# Mutating an antibody Fv against a Burkholderiales cupin

The target is a cupin from Burkholderiales, or possibly one domain of it: MDIEAFKRKLIADGYLEIVEKTIEPNHVIDLHSHPYDVRALVLAGSATIACSGEAPRVYQAGDILEVEAGREHTEHYGPDGYSFLVGRRHRG

The starting binder is an antibody Fv with these variable domains: VH: EVQLVESGGGLVKPGGSLKLSCAASGFTFSLYKLSWVRQSPEKRLEWVAEVSALLGLTYYPDTLTGRFTISRDNAKNTLYLEMTSLRSEDTAMYYCASEKNGREYWGQGTLVTVSA VL: DIVMTQSPSSLAVSVGEKVTMSCRSSQSLLDDFDRKLRLAWFQQKPGQSPKMLIYWASKRDSGVPDRFTGSGSGTDFTLTISSVQAEDLAVYYCKQTLLGPTFGGGTKLEIK

Co-folded model of the target and the binder:
């Protein structure tokens, strides 16, 4: 995935808070939700994300993660941590 | 042993330009977010620039946007700060800092004095 | 910008005494991406550069003595030194790293 193309698509789709983030190895976030949409391109490491009602999915470099506002999910981060370029989109 | 060594400070007249360097060793440079932080003679600490680890995205406080440029050269393990249109209020000790997973390492600083 | 307010600006204590200093932020420092509190404490001894003591509000950096404890939530944070030593003479700064980083004005600790 071309990074600049991904950033342009984020902006075009209203994901205007764009930041590079890194999560520490083996981090766990229990079931939760957030009031904004998230779209992320994985740059390095891995994460297992389980949205309610769906099987867990492993995300690795090159994968795109999307979690909509209000969607409950859990997050389990891999032994090499997780780095990603992420946009947030707020609903009014 | 983690080391961050700043250089390039000195005396500059108002309106002048200066380029600071920070040589890093003892850690995998490309995996760390890097920043410049300055400390005024009154001991106030102020962040002046940041560059992300993997993508090299740059961020600045609004008050400094357009005057300072941060860049990193991962092949040389070196961080830079190019400063232009310098003013007396830019007089400070300039520190190089690295960050990963919340933990930070700071250099010893290089002094920039802007005076007529 | 997130405003960081430290108090007191200075204090003087004897070796062995307990010291508490506070840092308040103008908004919550909880990071929604990893649920970490993005508050750090730094120690700057005379003539030296700042050195990290505490990150994520309560985690001691490597080599930091157990007498240093960070605590707090949301917007109110505390650094406690349980039994002050002579070498703790320093200015202590809090720093938020949730957004563009900002620092408190510092608390100067003097030893009687």
């Amino acid at each position: 995935m071309d990074i600049e193309a991904f950033k342009r698509k984020l902006i075009a789709d209203g994901y205007l808070e764009i930041v590079e983030k890194t999560i520490e190895p083996n981090h766990v976030i229990d079931l939760h939700s957030h009031p904004y949409d998230v779209r992320a391109l994985v740059l390095a490491g891995s994460a297992t994300i389980a949205c309610s009602g769906e099987a867990p999915r492993v995300y690795q470099a090159g994968d795109i993660l999307e979690v909509e506002a209000g969607r409950e999910h859990t997050e389990h981060y891999g032994p090499d941590g997780y780095s990603f370029l992420v946009g947030r989109r707020h609903r009014g | 042993e983690v080391q961050l060594v700043e250089s390039g400070g000195g005396l500059v007249k108002p309106g002048g330009s200066l380029k600071l360097s920070c040589a890093a060793s003892g850690f995998t440079f490309s995996l760390y977010k890097l920043s410049w932080v300055r400390q005024s003679p009154e001991k106030r600490l102020e962040w002046v620039a940041e560059v992300s680890a993997l993508l090299g995205l740059t961020y600045y406080p609004d008050t400094l946007t357009g005057r300072f440029t941060i860049s990193r050269d991962n092949a040389k393990n070196t961080l830079y700060l190019e400063m232009t249109s310098l003013r007396s209020e830019d007089t400070a000790m300039y520190y190089c800092a690295s960050e990963k997973n919340g933990r930070e390492y700071w250099g010893q600083g290089t002094l920039v004095t802007v005076s007529a | 910008d997130i405003v960081m307010t430290q108090s007191p600006s200075s204090l003087a204590v004897s070796v062995g005494e307990k010291v508490t200093m506070s840092c308040r932020s103008s908004q919550s420092l909880l990071d929604d991406f990893d649920r970490k509190l993005r508050l750090a404490w730094f120690q700057q001894k005379p003539g030296q550069s700042p050195k990290m003591l505490i990150y994520w509000a309560s985690k001691r950096d490597s080599g930091v003595p157990d007498r240093f404890t960070g605590s707090g939530s949301g917007t109110d944070f505390t650094l406690t030194i349980s039994s002050v030593q002579a070498e703790d003479l320093a200015v202590y700064y809090c720093k938020q790293t949730l957004l563009g980083p900002t620092f408190g004005g510092g608390t100067k600790l003097e030893i009687k």

The site spans several target strands, their neighboring loops and a helix. Heavy-chain CDR-H2 hydrogen-bonds to target E20 and leans on the hydrophobic side chains of I3, L43 and L85. CDR-H3 and CDR-L2 meet target E24, while light-chain CDR-L1 stretches across K21, I23, H27, Y36 and R88. Residues are numbered sequentially along each chain, not by an antibody scheme.

All structures here are predicted, and every verdict on binding is computed from their interfaces rather than measured. Each mutant is built on and compared with the parent, the best design up to that point.

## The heavy-chain loops at target E24 and E20

The first mutation is heavy-chain N101Y, in CDR-H3, where the asparagine rests against target E24 alone. Predicted affinity is higher, and this mutant becomes the parent. The tyrosine lies along target T22, I23, E24 and P25, where a strand runs into a loop. Its broad ring probably covers surface that the small amide leaves exposed.

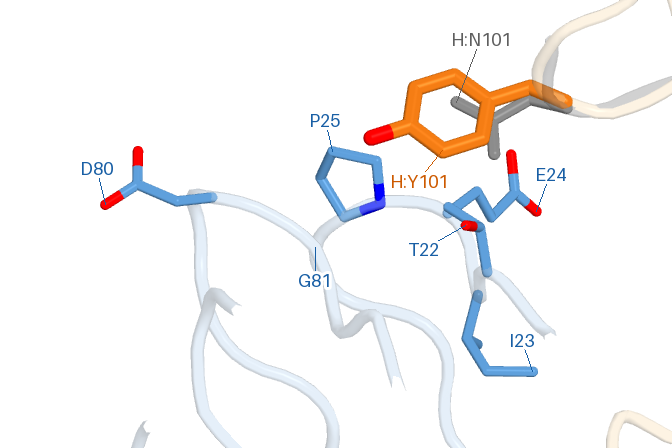
Heavy-chain N101Y near target T22 to P25, with the old side chain gray, the new one orange and target residues blue. Only one of the repeated predictions is pictured each time, with dashes for its possible hydrogen bonds; a bond that most other predictions lack is treated as absent in the text.

Heavy-chain G56A adds a methyl group to a CDR-H2 glycine that only grazes target E20. The predicted effect is neutral, so the parent stays. Alanine is just as peripheral, apparently too far out to add useful contact.

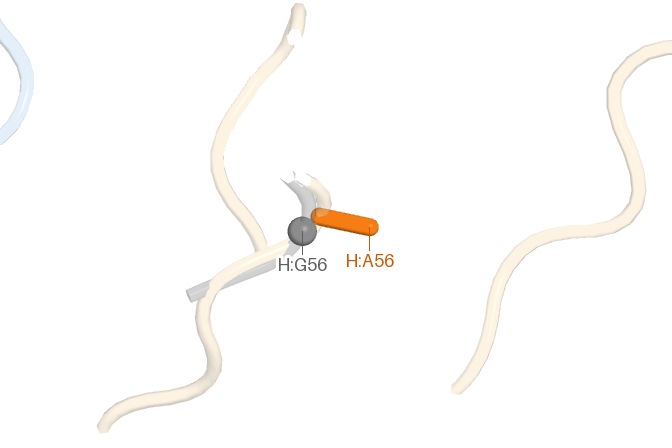
Heavy-chain G56A, with no target residue near enough to draw.

Heavy-chain Y101E puts an acid in place of the ring that covers target T22 to P25. Predicted affinity is much lower. The glutamate touches only E24, and light-chain D32 also stops resting against target Y36. Lost coverage is the likely cost, perhaps compounded by repulsion from E24.

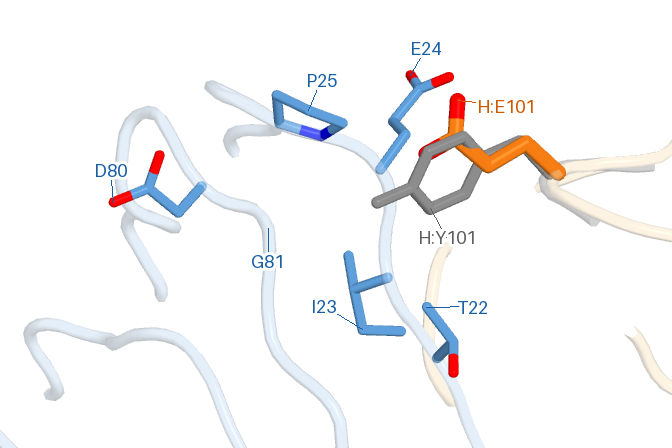
Heavy-chain Y101E beside target T22, I23, E24 and P25.

Heavy-chain G56S offers a hydroxyl where glycine skims target E20. Predicted affinity hardly moves, and glycine is kept. The serine finds no hydrogen-bond partner on the target, consistent with a position at the fringe of the site.

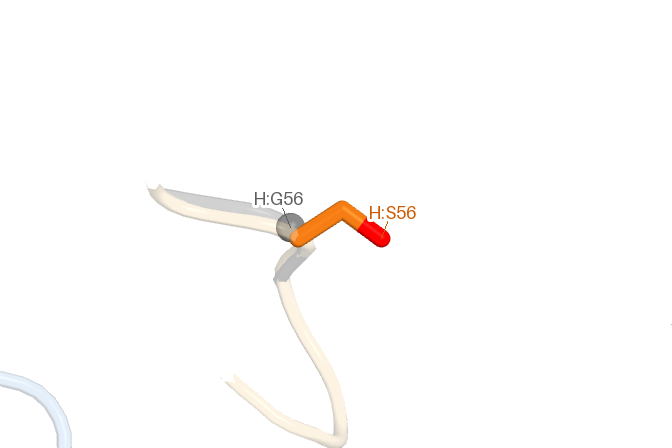
Heavy-chain G56S, shown without target residues because none lies close enough.

## The light-chain loops and neighboring CDR-H3

Light-chain D32Q changes a CDR-L1 aspartate that touches and hydrogen-bonds to target Y36. The predicted effect is negligible, and the mutation is not kept. Glutamine still leans on Y36 without the hydrogen bond, which suggests that this bond contributes little.

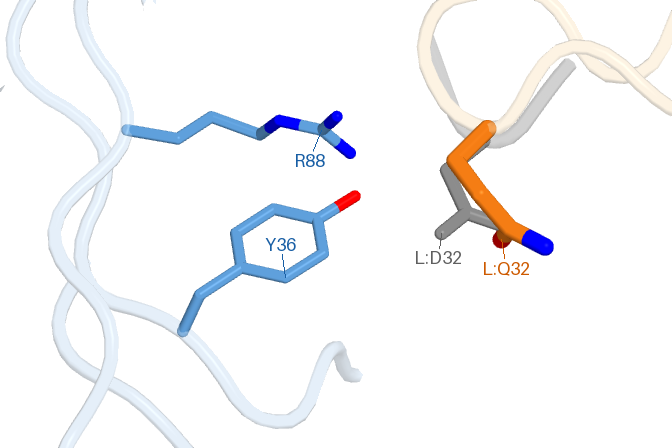
Light-chain D32Q near target Y36 and R88.

The next mutant combines heavy-chain Y101G with light-chain D34S. The tyrosine covers target T22 to P25, while the aspartate contacts target I23 and makes a backbone hydrogen bond with H27. The predicted effect is strongly negative. No reliable model of the complex emerges, so new contacts cannot be read. Removing the ring is a plausible cause, but the two mutations cannot be separated.

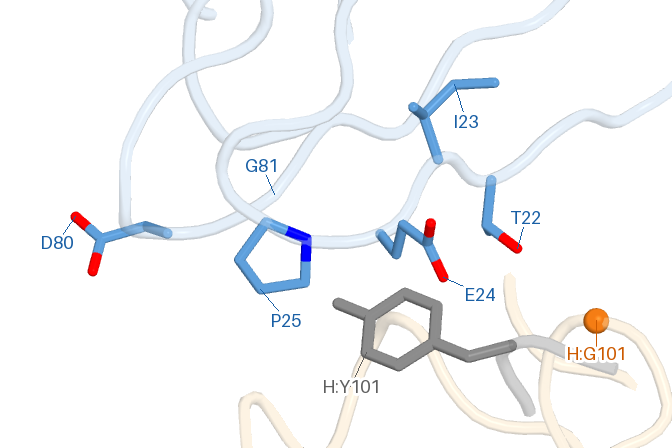
Heavy-chain Y101G, one mutation of the pair, beside target T22 to P25.

Light-chain K36F and W56H both alter neighbors of target E24: the lysine forms a salt bridge with it, and the CDR-L2 tryptophan lies against it. Predicted affinity is about the same, and the parent stands. The phenylalanine contacts E24 and H27, the histidine makes no lasting contact, and light-chain K59 takes over the salt bridge. Gains and losses may simply cancel.

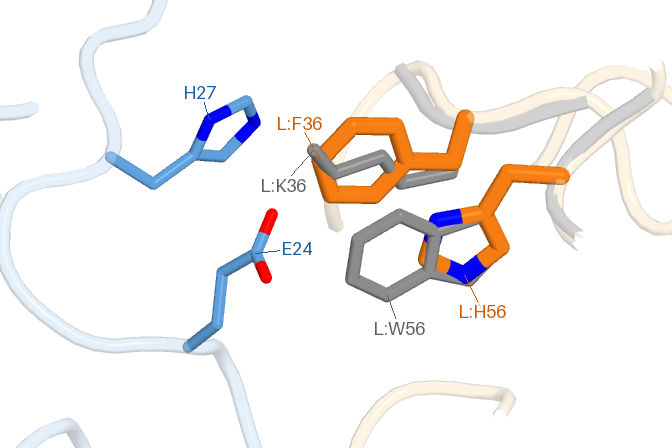
Light-chain K36F and W56H around target E24 and H27.

Heavy-chain Y101K swaps the ring along target T22 to P25 for a positive charge. Predicted affinity is far lower, and the Fv can no longer be placed with confidence. Although lysine could in principle pair with E24, neither charge substitutes for tyrosine, suggesting that this position depends on broad, flat contact.

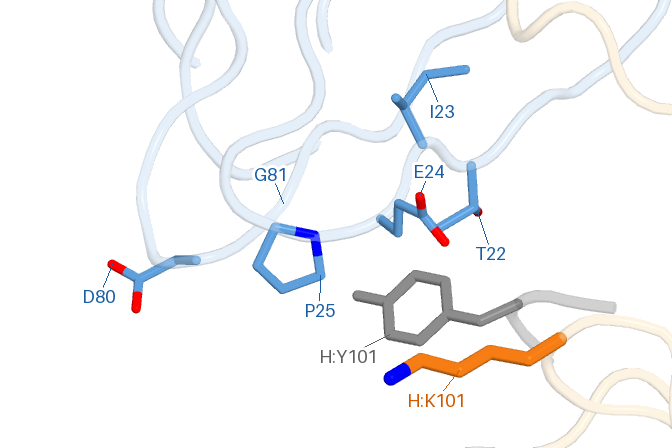
Heavy-chain Y101K near target T22, I23, E24 and P25.

Light-chain D31L and D34T replace two CDR-L1 acids. D31 forms a salt bridge with target K21, and D34 engages target I23 and H27. Together they have a large negative predicted effect. The modelled complex is too uncertain to interpret, though removing negative charge near K21 could matter. Neither mutation can be blamed individually.

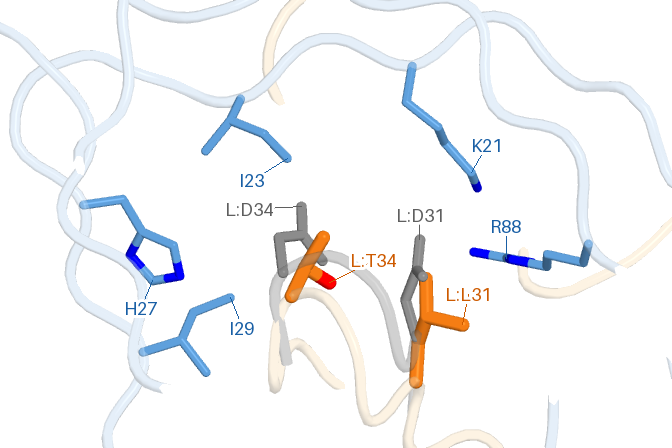
Light-chain D31L and D34T near target K21, I23, H27 and R88.

Light-chain D32T and D34Y change the aspartate bonded to target Y36 and the one lying against I23 and H27. Predicted affinity is again much lower. The new tyrosine contacts I23, E24 and H27, keeps the H27 bond and adds one to the backbone of E24. However, the threonine loses steady contact, and light-chain F33 comes away from target V86 and R88. Local gains may come at the expense of how the whole loop sits.

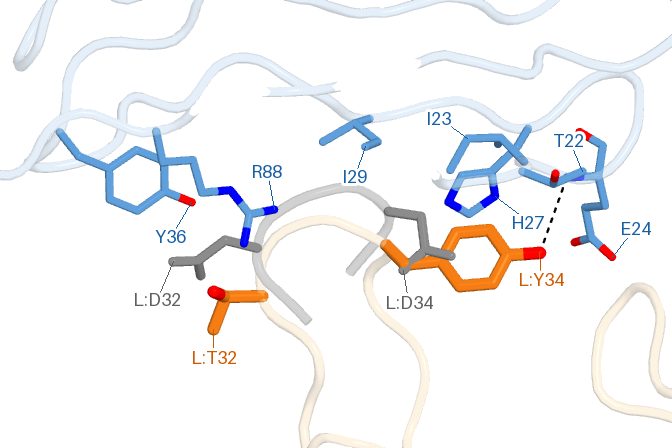
Light-chain D32T and D34Y among target I23, E24, H27, Y36 and R88.

## CDR-H2 and CDR-L1 around target E20, K21 and E24

Heavy-chain A53P is paired with light-chain K36H. In the parent, the alanine only brushes target E20, and the lysine makes its salt bridge with E24. The predicted effect is positive, and both mutations pass into the new parent. Proline now sits against E20, while histidine both touches and hydrogen-bonds to E24. Proline may also stiffen CDR-H2, but the gain belongs to the pair, since neither mutation is tested alone.

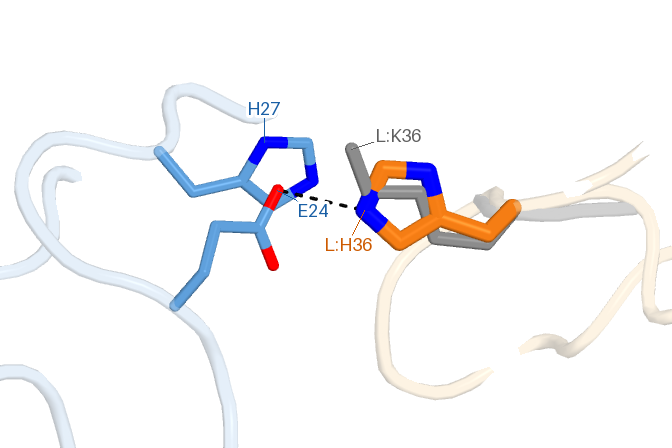
Light-chain K36H, one mutation of the pair, beside target E24 and H27.

Light-chain D31N and F33T alter the salt bridge to target K21 and a ring nestled among target K21, F84, V86 and R88. This mutant has lower predicted affinity. The asparagine makes no stable contact, while the threonine touches F84 and hydrogen-bonds to R88. That bond, and relief of the like-charge approach between light-chain R38 and K21, apparently cannot repay the lost salt bridge and packing.

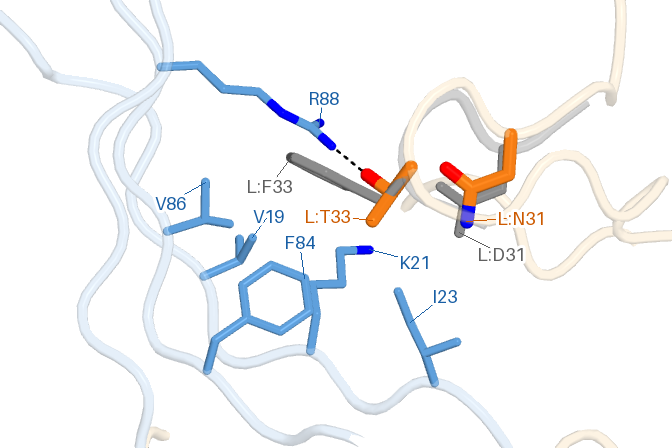
Light-chain D31N and F33T near target K21, F84, V86 and R88.

## CDR-H2 and the hydrophobic patch

Heavy-chain G56D brings a charge to the glycine at the margin of target E20. Predicted affinity is essentially unchanged, so glycine remains. Like alanine and serine, aspartate scarcely reaches the target, which probably explains why a nearby like charge is tolerated.

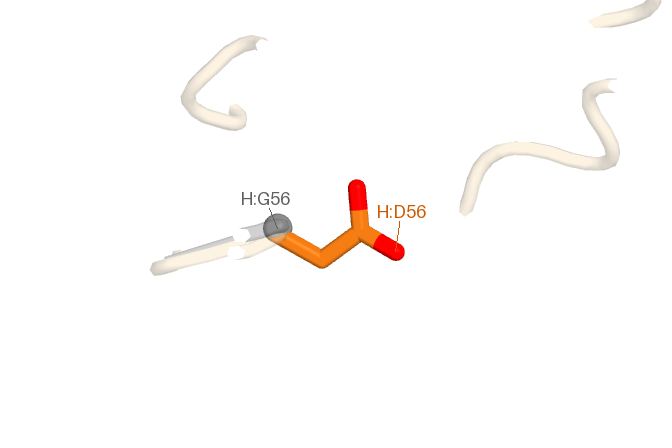
Heavy-chain G56D, with the target too distant for any residue to appear.

Heavy-chain L55W enlarges a leucine that fits against target I3, E20, L43 and L85 and hydrogen-bonds to E20 through its backbone. The predicted effect is sharply negative. Tryptophan keeps that bond and the hydrophobic partners but trades packing against E20 for K7 on the helix, and heavy-chain Y59 gains a bond to the backbone of target I18. The contacts alone do not explain so large a drop; the bulky ring may shift the loop.

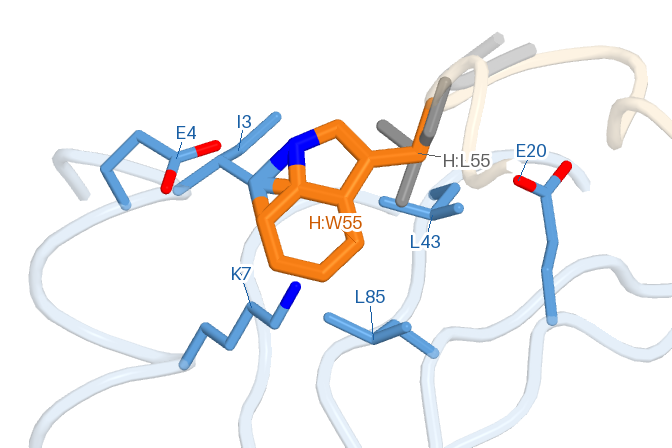
Heavy-chain L55W among target I3, K7, E20, L43 and L85.

Heavy-chain L55Y and L57F place rings at that same leucine and at a neighbor only loosely touching target K7, E20 and L85. Predicted affinity comes out lower. The tyrosine retains just I3 and L43, while the phenylalanine meets I3 and E20, and light-chain F33 picks up target V19. Heavy-chain positions 54 and 55 lose their backbone bonds to E20, and S52 and P53 no longer press against it. The added bulk seems to loosen the loop's hold on E20.

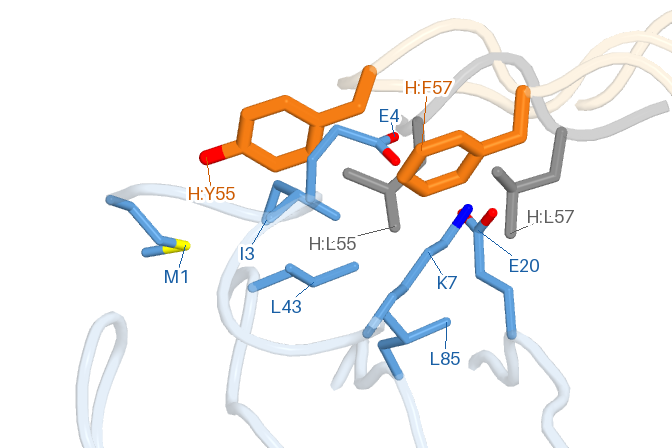
Heavy-chain L55Y and L57F near target I3, K7, E20, L43 and L85.

## The K21 and R88 region and the L43 edge

Light-chain F33E puts an acid in place of the ring lying among target K21, F84, V86 and R88. Predicted affinity is higher, making this mutant the parent. The glutamate forms salt bridges with both K21 and R88, and touches and hydrogen-bonds to target Y36. Light-chain D34 gains its own salt bridge to K21, while D32 gives up its Y36 bond and meets target P35. Matching these positive charges appears to be worth more than covering them with a ring.

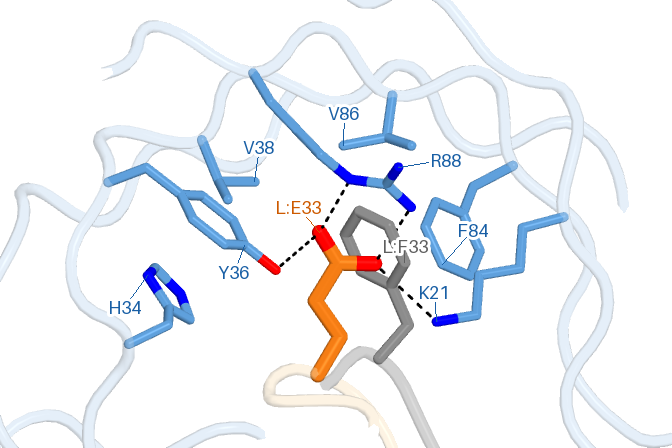
Light-chain F33E among target K21, Y36, F84, V86 and R88.

Heavy-chain L54K changes a leucine that contacts target L43 and bonds to E20 through its backbone. The predicted effect is neutral, and leucine is retained. Lysine preserves both interactions, although heavy-chain Y101 loses touch with target T22. A backbone bond needs no particular side chain, and lysine's hydrocarbon stem can probably stand in against L43.

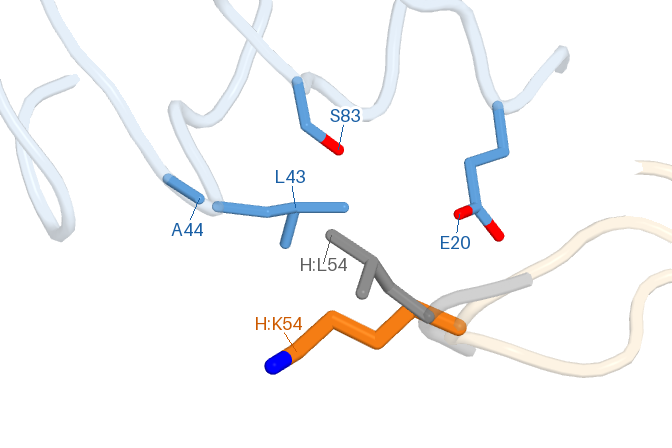
Heavy-chain L54K near target E20, L43, A44 and S83.

Light-chain E33D and D34G shorten the glutamate linking target K21, R88 and Y36 and remove the side chain of an aspartate engaging K21, I23 and H27. Predicted affinity is far lower, so the parent stays. D33 keeps K21 and touches target I29 but misses R88 and Y36, and the glycine has no lasting contact. Light-chain D32 now pairs with R88, but D31 loses its salt bridge to K21. Shorter reach and a looser backbone may both disturb the charge network.

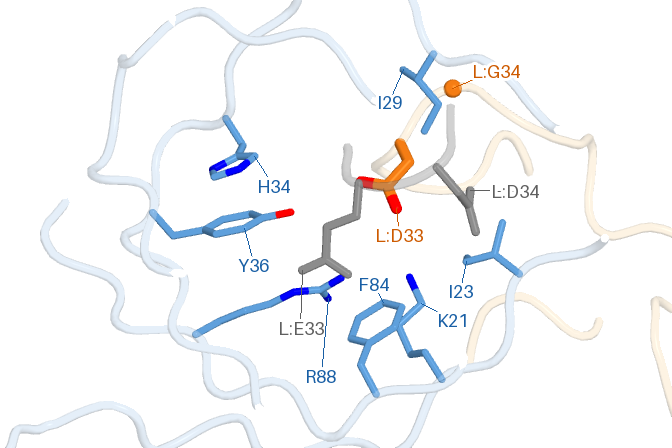
Light-chain E33D and D34G near target K21, I23, I29, Y36 and R88.

## What this target wants

The best design carries heavy-chain A53P and N101Y with light-chain F33E and K36H. Its modelled interface is confident, and its predicted affinity is much higher than that of the starting Fv.

Its sequences are: VH: EVQLVESGGGLVKPGGSLKLSCAASGFTFSLYKLSWVRQSPEKRLEWVAEVSPLLGLTYYPDTLTGRFTISRDNAKNTLYLEMTSLRSEDTAMYYCASEKYGREYWGQGTLVTVSA VL: DIVMTQSPSSLAVSVGEKVTMSCRSSQSLLDDEDRHLRLAWFQQKPGQSPKMLIYWASKRDSGVPDRFTGSGSGTDFTLTISSVQAEDLAVYYCKQTLLGPTFGGGTKLEIK

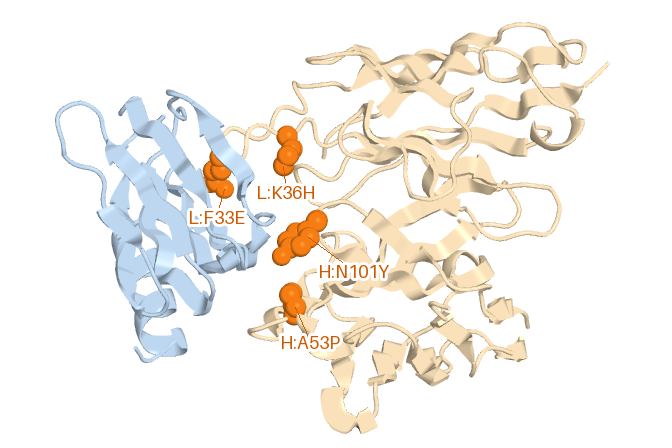
The final complex, with the target pale blue, the binder pale orange and side chains that differ from the start as orange spheres.

On the heavy chain, the predictions favor tyrosine at 101, lying along target T22 to P25, and leucine at 55, fitted against I3, L43 and L85. They also favor a CDR-H2 that holds target E20 through S52 and the backbone at 54 and 55. Position 54 accepts lysine, and 56 is indifferent to the small residues tried.

On the light chain, they favor an acidic CDR-L1 facing target K21 and R88, with glutamate at 33 flanked by D31 and D34. Histidine at 36 suits target E24, although its benefit is seen only together with heavy-chain P53.

The predictions argue against a charge at heavy-chain 101, bulky rings at heavy-chain 55, and stripping acids from light-chain 31 and 34. That last warning is less precise: every mutant altering either aspartate has lower predicted affinity, but each also carries a second mutation.